# Reviewing a minibinder against a Parcubacteria carbonic anhydrase

This site on a Parcubacteria group carbonic anhydrase poses a mixed chemical problem: a binder must pair with a strand's backbone, cover hydrophobic side chains and accommodate the charged and polar groups around them. All structures and binding changes here are computed, not measured.

Target sequence: MSHVCSSLLMHCMDFRFGQAIKDFMSQKNLMNDADMVAMAGSAKNLVNPETRDFALKQIEISKTLHSTKTIHLMNHTDCGGYGGRQAFADEQAEYDKLTGDLKEARELITDQWPDLEVKLWLCKIGQADGQSTFAFETIE

Starting 65-residue binder: MDEALKQAIEQAKLWYDDPDLELDEDYPEIENGVRIYRIDSDNESLVVYIAPIKGNKYAFAILRS

The two are predicted to dock like this:
């Protein structure tokens, strides 16, 4: 029997993030049920035609071979692919860019594969007691 | 083993909760500049895709086999 999975999770390649992604998958019951794509800048790579082919190919493979129905697309704050948080005038500017790219990327994916559900996430990276914190927000 | 592959394997072990994942072959299959490797344990069979992107950076994907 071919392996099947419900989902593909696309997220940013950031070393702070590896355990947070595992925790997220556990909370959403995606452990052993998701194909994983890590790209520096995540959704930025889909809105940029120069980088989008690799990401779209992984979605195609996952959908075709594993019957994936849901794409989880995640950006995070302080992302090196966006130049870090200091590349933005304030938190709102950063939030708007990160979520805007997520929404544009969703449109691109659903235009190509109308039967896929795309769920959007923003992970807010913060600090508490010298440790990184990770809070996940659904983006509509 | 190059850094991109090493990172992908370490993340796979973490995300699939499987420290026994090991590389099958040291040499990749190559398709349109994308390096394709297989890693396995008794419990999992995964395909690792590694793509160069602009600026000497890379992307990777870990898909179930």
């Amino acid at each position: 029997m071919s392996h099947v999975c419900s989902s593909l999770l696309m997220h940013c390649m950031d070393f702070r993030f590896g355990q947070a992604i595992k925790d997220f998958m556990s909370q959403k019951n995606l452990m052993n049920d998701a194909d994983m794509v890590a790209m520096a800048g995540s959704a930025k790579n889909l809105v940029n035609p120069e980088t989008r082919d690799f990401a779209l190919k992984q979605i195609e493979i996952s959908k075709t071979l594993h019957s994936t129905k849901t794409i989880h697309l995640m950006n995070h704050t302080d992302c090196g692919g966006y130049g870090g948080r200091q590349a933005f005038a304030d938190e709102q500017a950063e939030y708007d860019k990160l979520t805007g790219d997520l929404k544009e990327a969703r449109e691109l994916i659903t235009d190509q594969w109308p039967d896929l559900e795309v769920k959007l996430w923003l992970c807010k990276i913060g600090q508490a007691d010298g440790q990184s914190t990770f809070a996940f927000e659904t983006i509509e | 083993m190059d850094e991109a592959l090493k990172q992908a394997i370490e993340q796979a072990k973490l995300w699939y909760d499987d420290p026994d994942l090991e590389l099958d072959e040291d040499y990749p299959e190559i398709e349109n500049g994308v390096r394709i490797y297989r890693i396995d344990s008794d419990n999992e069979s995964l395909v690792v895709y590694i793509a160069p992107i602009k600026g000497n950076k890379y992307a990777f994907a870990i898909l179930r086999s």

The binder's fourth strand pairs with target Met36 and Ala38, while its first helix lies against target Lys22. Throughout, edited residues belong to the binder and their contact partners to the target. Each round builds on the current lead, initially the starting design.

## Round 1: Y49N/A59Y

Tyr49 covers target Phe54, Gln58 and Ile61, while Ala59 sits against Met39 and Phe54. The edits likely give a far poorer binder than the current lead and are dropped. No reliable binding geometry emerges, perhaps because tyrosine crowds position 59 while asparagine covers less surface.

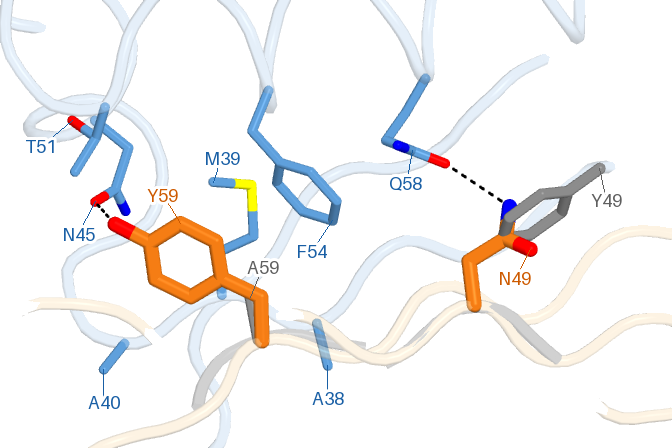
Y49N/A59Y near target Met39, Phe54 and Gln58, with old side chains gray, new ones orange and target residues blue. These views use one predicted model apiece and draw its polar contacts as dashes; only those that persist from model to model count as bonds in the text.

## Round 2: Y49S/L63R

Tyr49 lies on the target's Phe54 helix, and Leu63 touches Asp35 and Ile61. The pair likely makes the binder much tighter and becomes the current lead. Arg63 forms a salt bridge with Asp35, hydrogen-bonds to Gln58 and reaches His66, while Ser49 retains only Phe54. Matching those polar groups plausibly drives the gain, though neither edit is isolated.

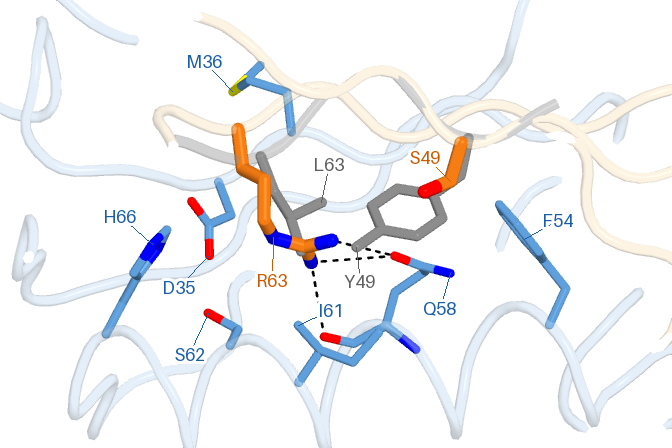
Y49S/L63R near target Asp35, Phe54 and Gln58.

## Round 3: I62L/R64P

Ile62 pairs with the target's Met36 backbone, and Arg64 engages His3, Asn32 and His66. As a result of these edits, predicted affinity is lost, and the lead stands. The backbone bonds survive, but Pro64 trades Asn32 for Cys5 and may strain the strand's end.

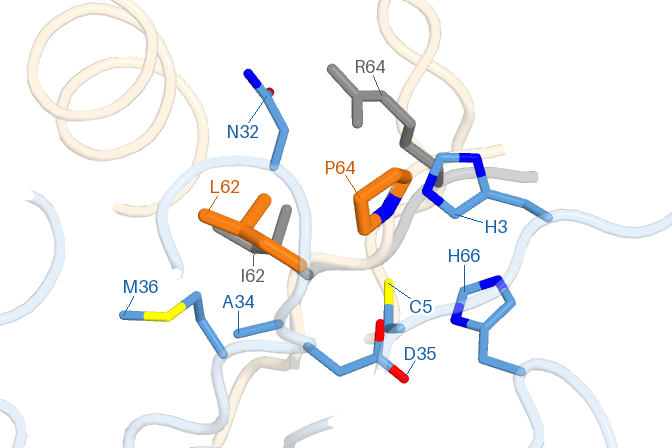
I62L/R64P near target Cys5, Asn32 and Met36.

## Round 4: L14H/A61S

Helical Leu14 touches target Gly18 and Lys22, and strand residue Ala61 meets Gln58. The resulting binder is predicted to be far looser and is set aside. His14 loses Gly18, while Ser61 hydrogen-bonds to Gln58, whose side-chain bond to binder Arg63 disappears. Burying these polar groups may cost more than it returns.

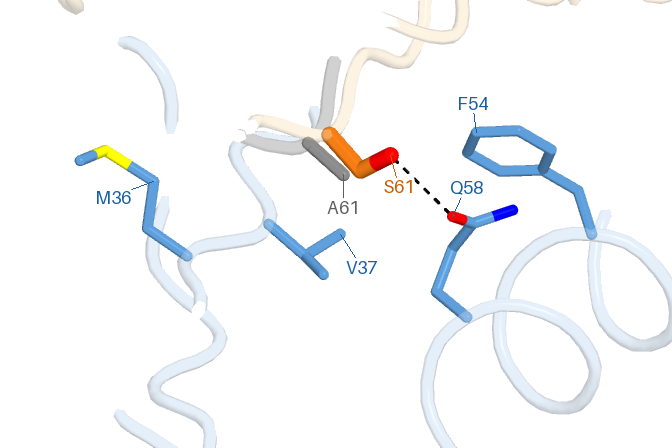
A61S near target Val37 and Gln58.

## Round 5: Y58F/F60I

On the fourth strand, Tyr58 grazes the target around Met13, and Phe60 rests on Met13 and Ala38. This is likely a poorer binder, so the lead stays. Ile60 keeps the backbone bond to Ala38 but loses its packing there, which may explain the decline.

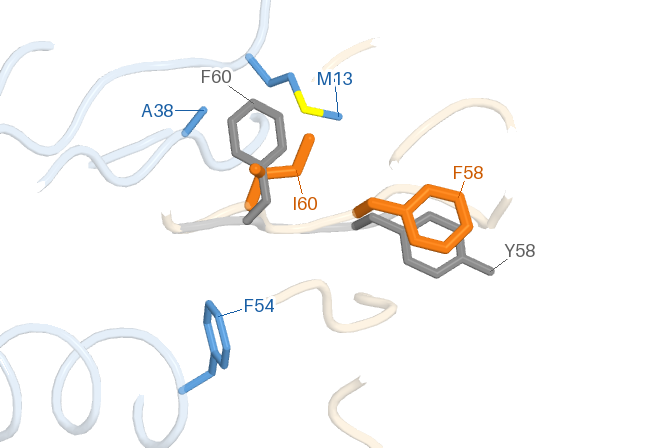
Y58F/F60I near target Met13 and Ala38.

## Round 6: S49T/K54F/Y58F

Ser49 touches target Phe54, loop residue Lys54 pairs with Glu50, and Tyr58 skims Met13. The edits likely make binding neither tighter nor looser and are not kept. Binder Phe54 meets target Thr51 and Phe58 settles on Met13, possibly offsetting the lost salt bridge.

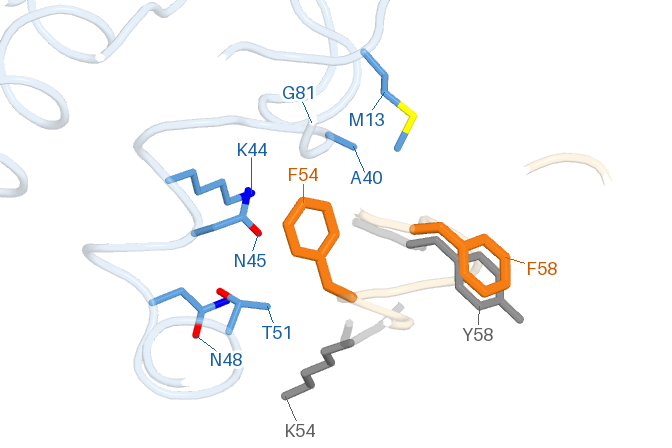
K54F/Y58F near target Met13 and Thr51.

## Round 7: A59S/I62K

Ala59 faces target Met39 and Phe54, and Ile62 bonds to the Met36 backbone. Predicted affinity falls sharply, and both edits are discarded. The variant cannot be placed with confidence, so poor tolerance of polarity along this stretch is only an inference.

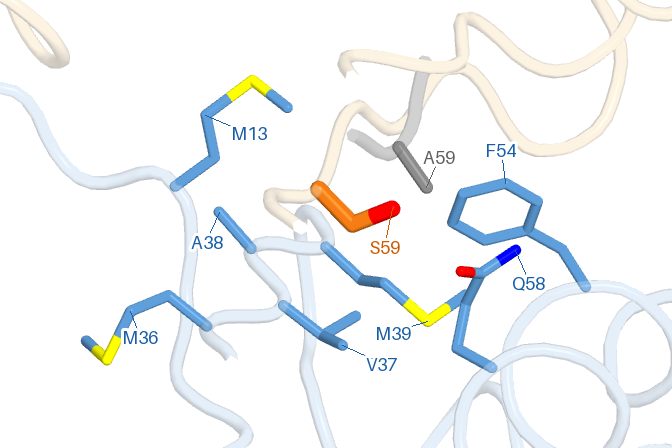
A59S, laid onto the earlier design's pose, near target Met39 and Phe54.

## Round 8: A51E/K57M

Ala51 contacts target Phe54, and Lys57 contacts Ala40. The resulting binder is modelled as looser than the current lead, which remains. Met57 only brushes Ala40. Glu51 still meets Phe54, but binder Val34 and Ser49 lose it, suggesting that a carboxylate disturbs this hydrophobic cluster.

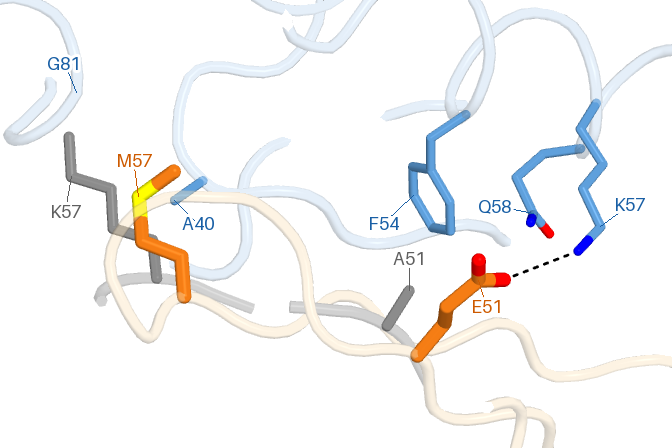
A51E/K57M near target Ala40 and Phe54.

## Round 9: D17E/R64D

Loop residue Asp17 forms a salt bridge with target Lys22, and Arg64 hydrogen-bonds to Asn32 and His66. The variant is likely a far poorer binder and is dropped. Glu17 finds no lasting partner, and Asp64 approaches Asp35, where like charges probably repel.

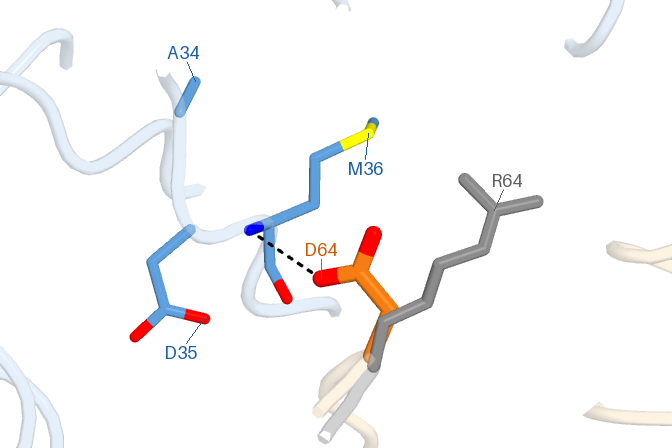
R64D near target Asp35, with the old binder laid onto the new pose.

## Round 10: W15Y/F60I/R63K

Trp15 nestles among target His11, Ile21, Lys22 and Met36, Phe60 covers Met13 and Ala38, and Arg63 bridges to Asp35. The edits likely tighten binding, and all enter the current lead. Tyr15 hydrogen-bonds to His11 and adds Met25, while Lys63 bonds to Gln58 without the salt bridge. Tyrosine's hydroxyl may suit this partly polar pocket, though its contribution is not isolated.

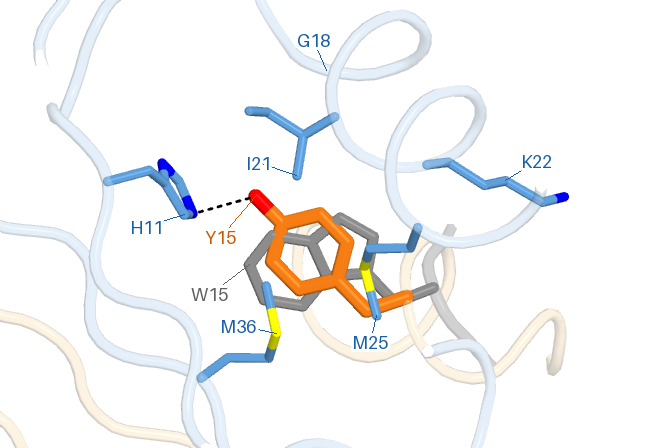
W15Y near target His11, Ile21, Met25 and Met36.

## Round 11: Y15W/A61Q/K63A

Tyr15 bonds to target His11, Ala61 abuts Phe54 and Gln58, and Lys63 bonds to Gln58. Much predicted affinity is lost, and the lead holds. No dependable complex is modelled. Since earlier leads accommodate Trp15, crowding at 61 or truncation at 63 seems the likelier cause.

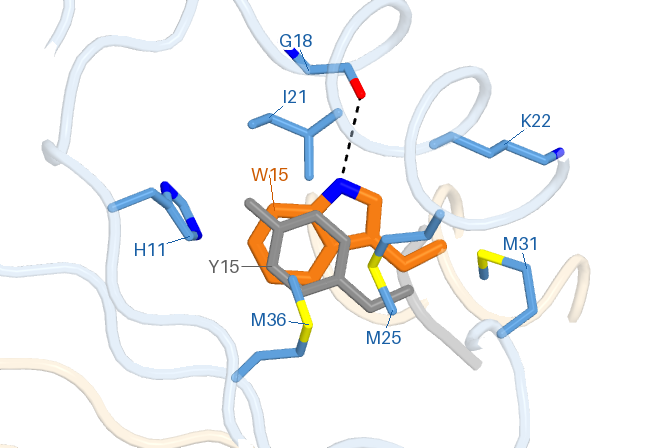
Y15W near target His11 and Met36.

## Round 12: Q7Y/S49Y

Helical Gln7 touches target Met13, and third-strand Ser49 touches Phe54. The resulting binder is predicted to be tighter and becomes the current lead. Tyr7 lies on Met13, while Tyr49 regains Gln58 and Ile61. Broader aromatic coverage probably helps, suggesting that Ser49 was a passenger in round 2.

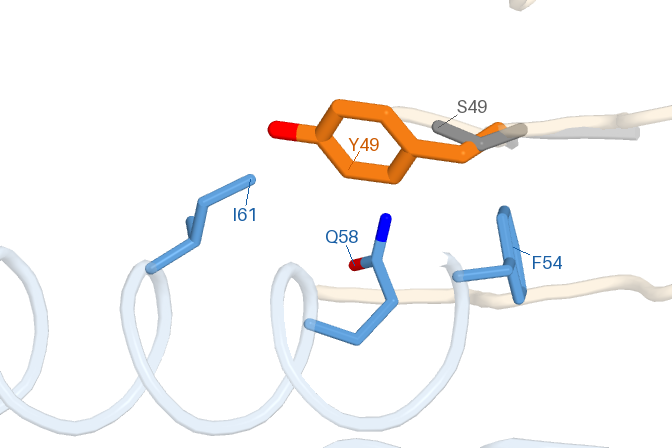
S49Y near target Phe54, Gln58 and Ile61.

## Round 13: Y7Q/Y15W/I60Y

Tyr7 and Ile60 both contact target Met13, and Tyr15 bonds to His11. This is likely a much poorer binder and is not retained. Tyr60 adds packing against Ala38, but Gln7 hardly reaches Met13 and Trp15 loses His11 and Ile21, plausibly loosening the helix's hold.

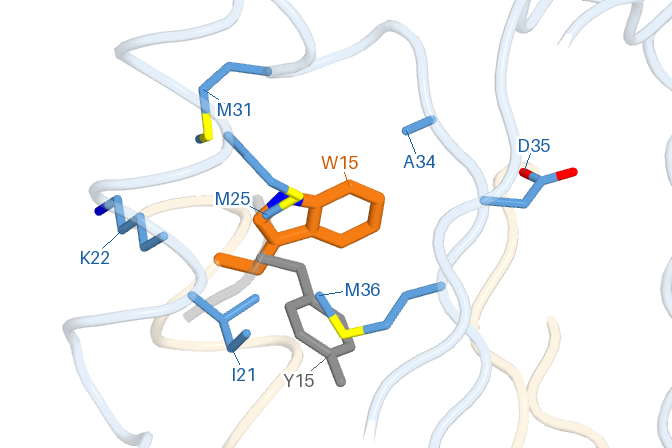
Y15W near target Ile21, Met25 and Met36.

## Round 14: I53V/K54S/I62F

Ile53 touches target Met39 and Thr51, Lys54 pairs with Glu50, and Ile62 bonds to the Met36 backbone. The edits likely make binding far looser and are dropped. Phe62 adds packing against Met36, apparently too little to offset Val53 losing Met39 and Ser54 losing the salt bridge.

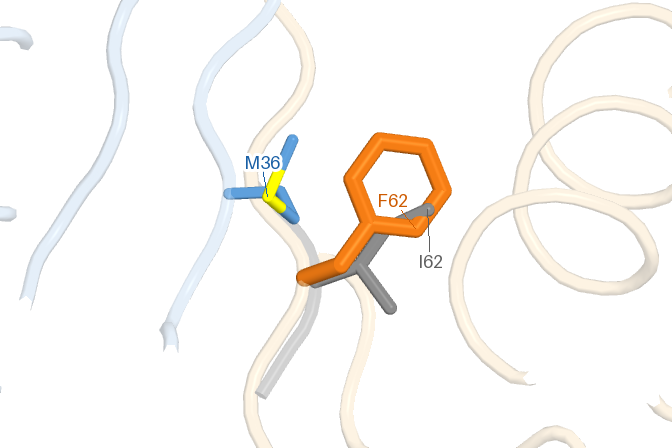
I62F beside target Met36.

## Round 15: I53M/S65K

Ile53 spans target Met39 and Thr51, and terminal Ser65 bonds through its backbone to His3. Predicted affinity is neither gained nor lost, so the lead stays. Met53 preserves the contacts while Lys65 merely brushes His3 and His66, suggesting that the terminal bond matters little.

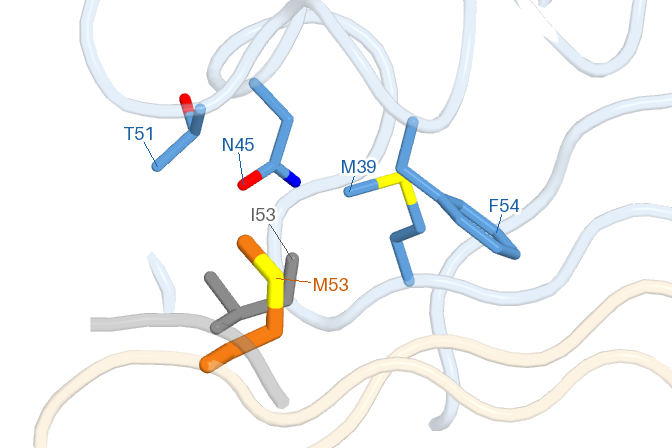
I53M near target Met39 and Thr51.

## Round 16: Y49H/K63P

Tyr49 covers target Phe54, Gln58 and Ile61, and Lys63 hydrogen-bonds to Gln58 and Ser62. The resulting binder is expected to be far looser and is discarded. His49 has no stable contact and Pro63 loses those bonds, probably weakening the grip on this target helix.

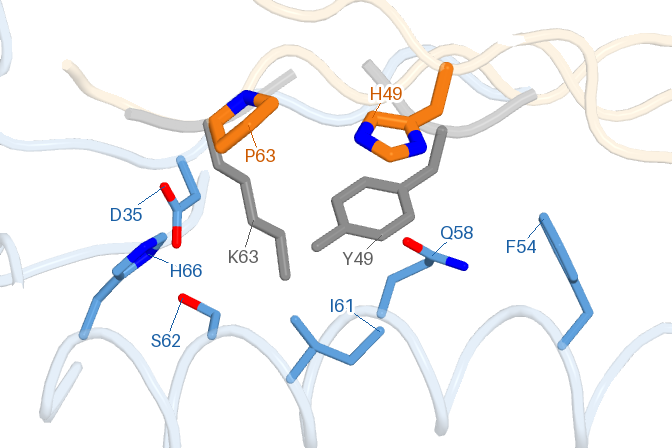
Y49H/K63P near target Phe54, Gln58 and Ser62.

## Round 17: Y58M/R64A

Tyr58 rests on target Met13, and Arg64 engages His3, Asn32 and His66. The variant is likely on par with the current lead and is not adopted. Met58 only grazes Met13 and Ala64 loses Asn32, but binder Lys63 gains a salt bridge to Asp35, which may compensate.

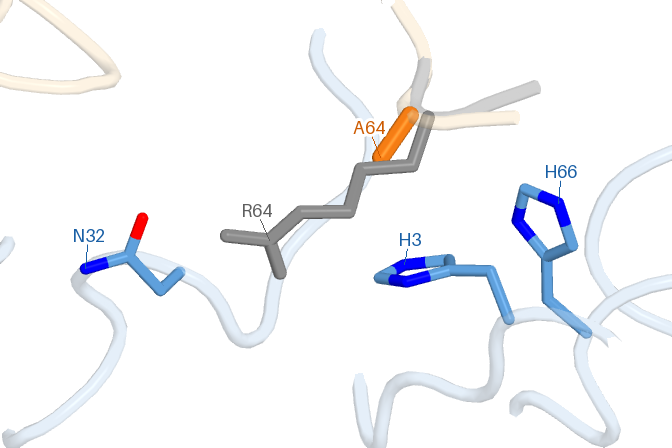
R64A near target His3, Asn32 and His66.

## The final design: Q7Y/W15Y/F60I/L63K

The round 12 design is the best overall, with a confidently modelled interface and far better predicted binding than the start.

Final sequence: MDEALKYAIEQAKLYYDDPDLELDEDYPEIENGVRIYRIDSDNESLVVYIAPIKGNKYAIAIKRS

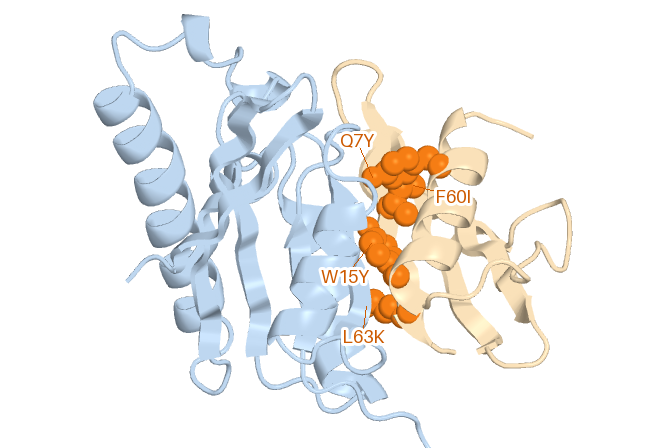
The final complex, with the target pale blue, the binder pale orange and side chains differing from the start as orange spheres.

## What this target wants

The predictions favor a binder strand whose positions 60 and 62 pair with the backbone of target Ala38 and Met36, with alanines at 51, 59 and 61 against target Phe54. They favor tyrosine at 7 on Met13, at 15 beside His11 and at 49 across the Phe54 helix. A long cation at 63 suits target Asp35 and Gln58, while binder Asp17 and Lys54 complement target Lys22 and Glu50. Binder positions 58 and 65 appear more permissive.

Because every round combines edits, these preferences are inferences. The predictions disfavor bulky or polar replacements for the interface alanines, proline at 63 or 64, and negative charge beside target Asp35.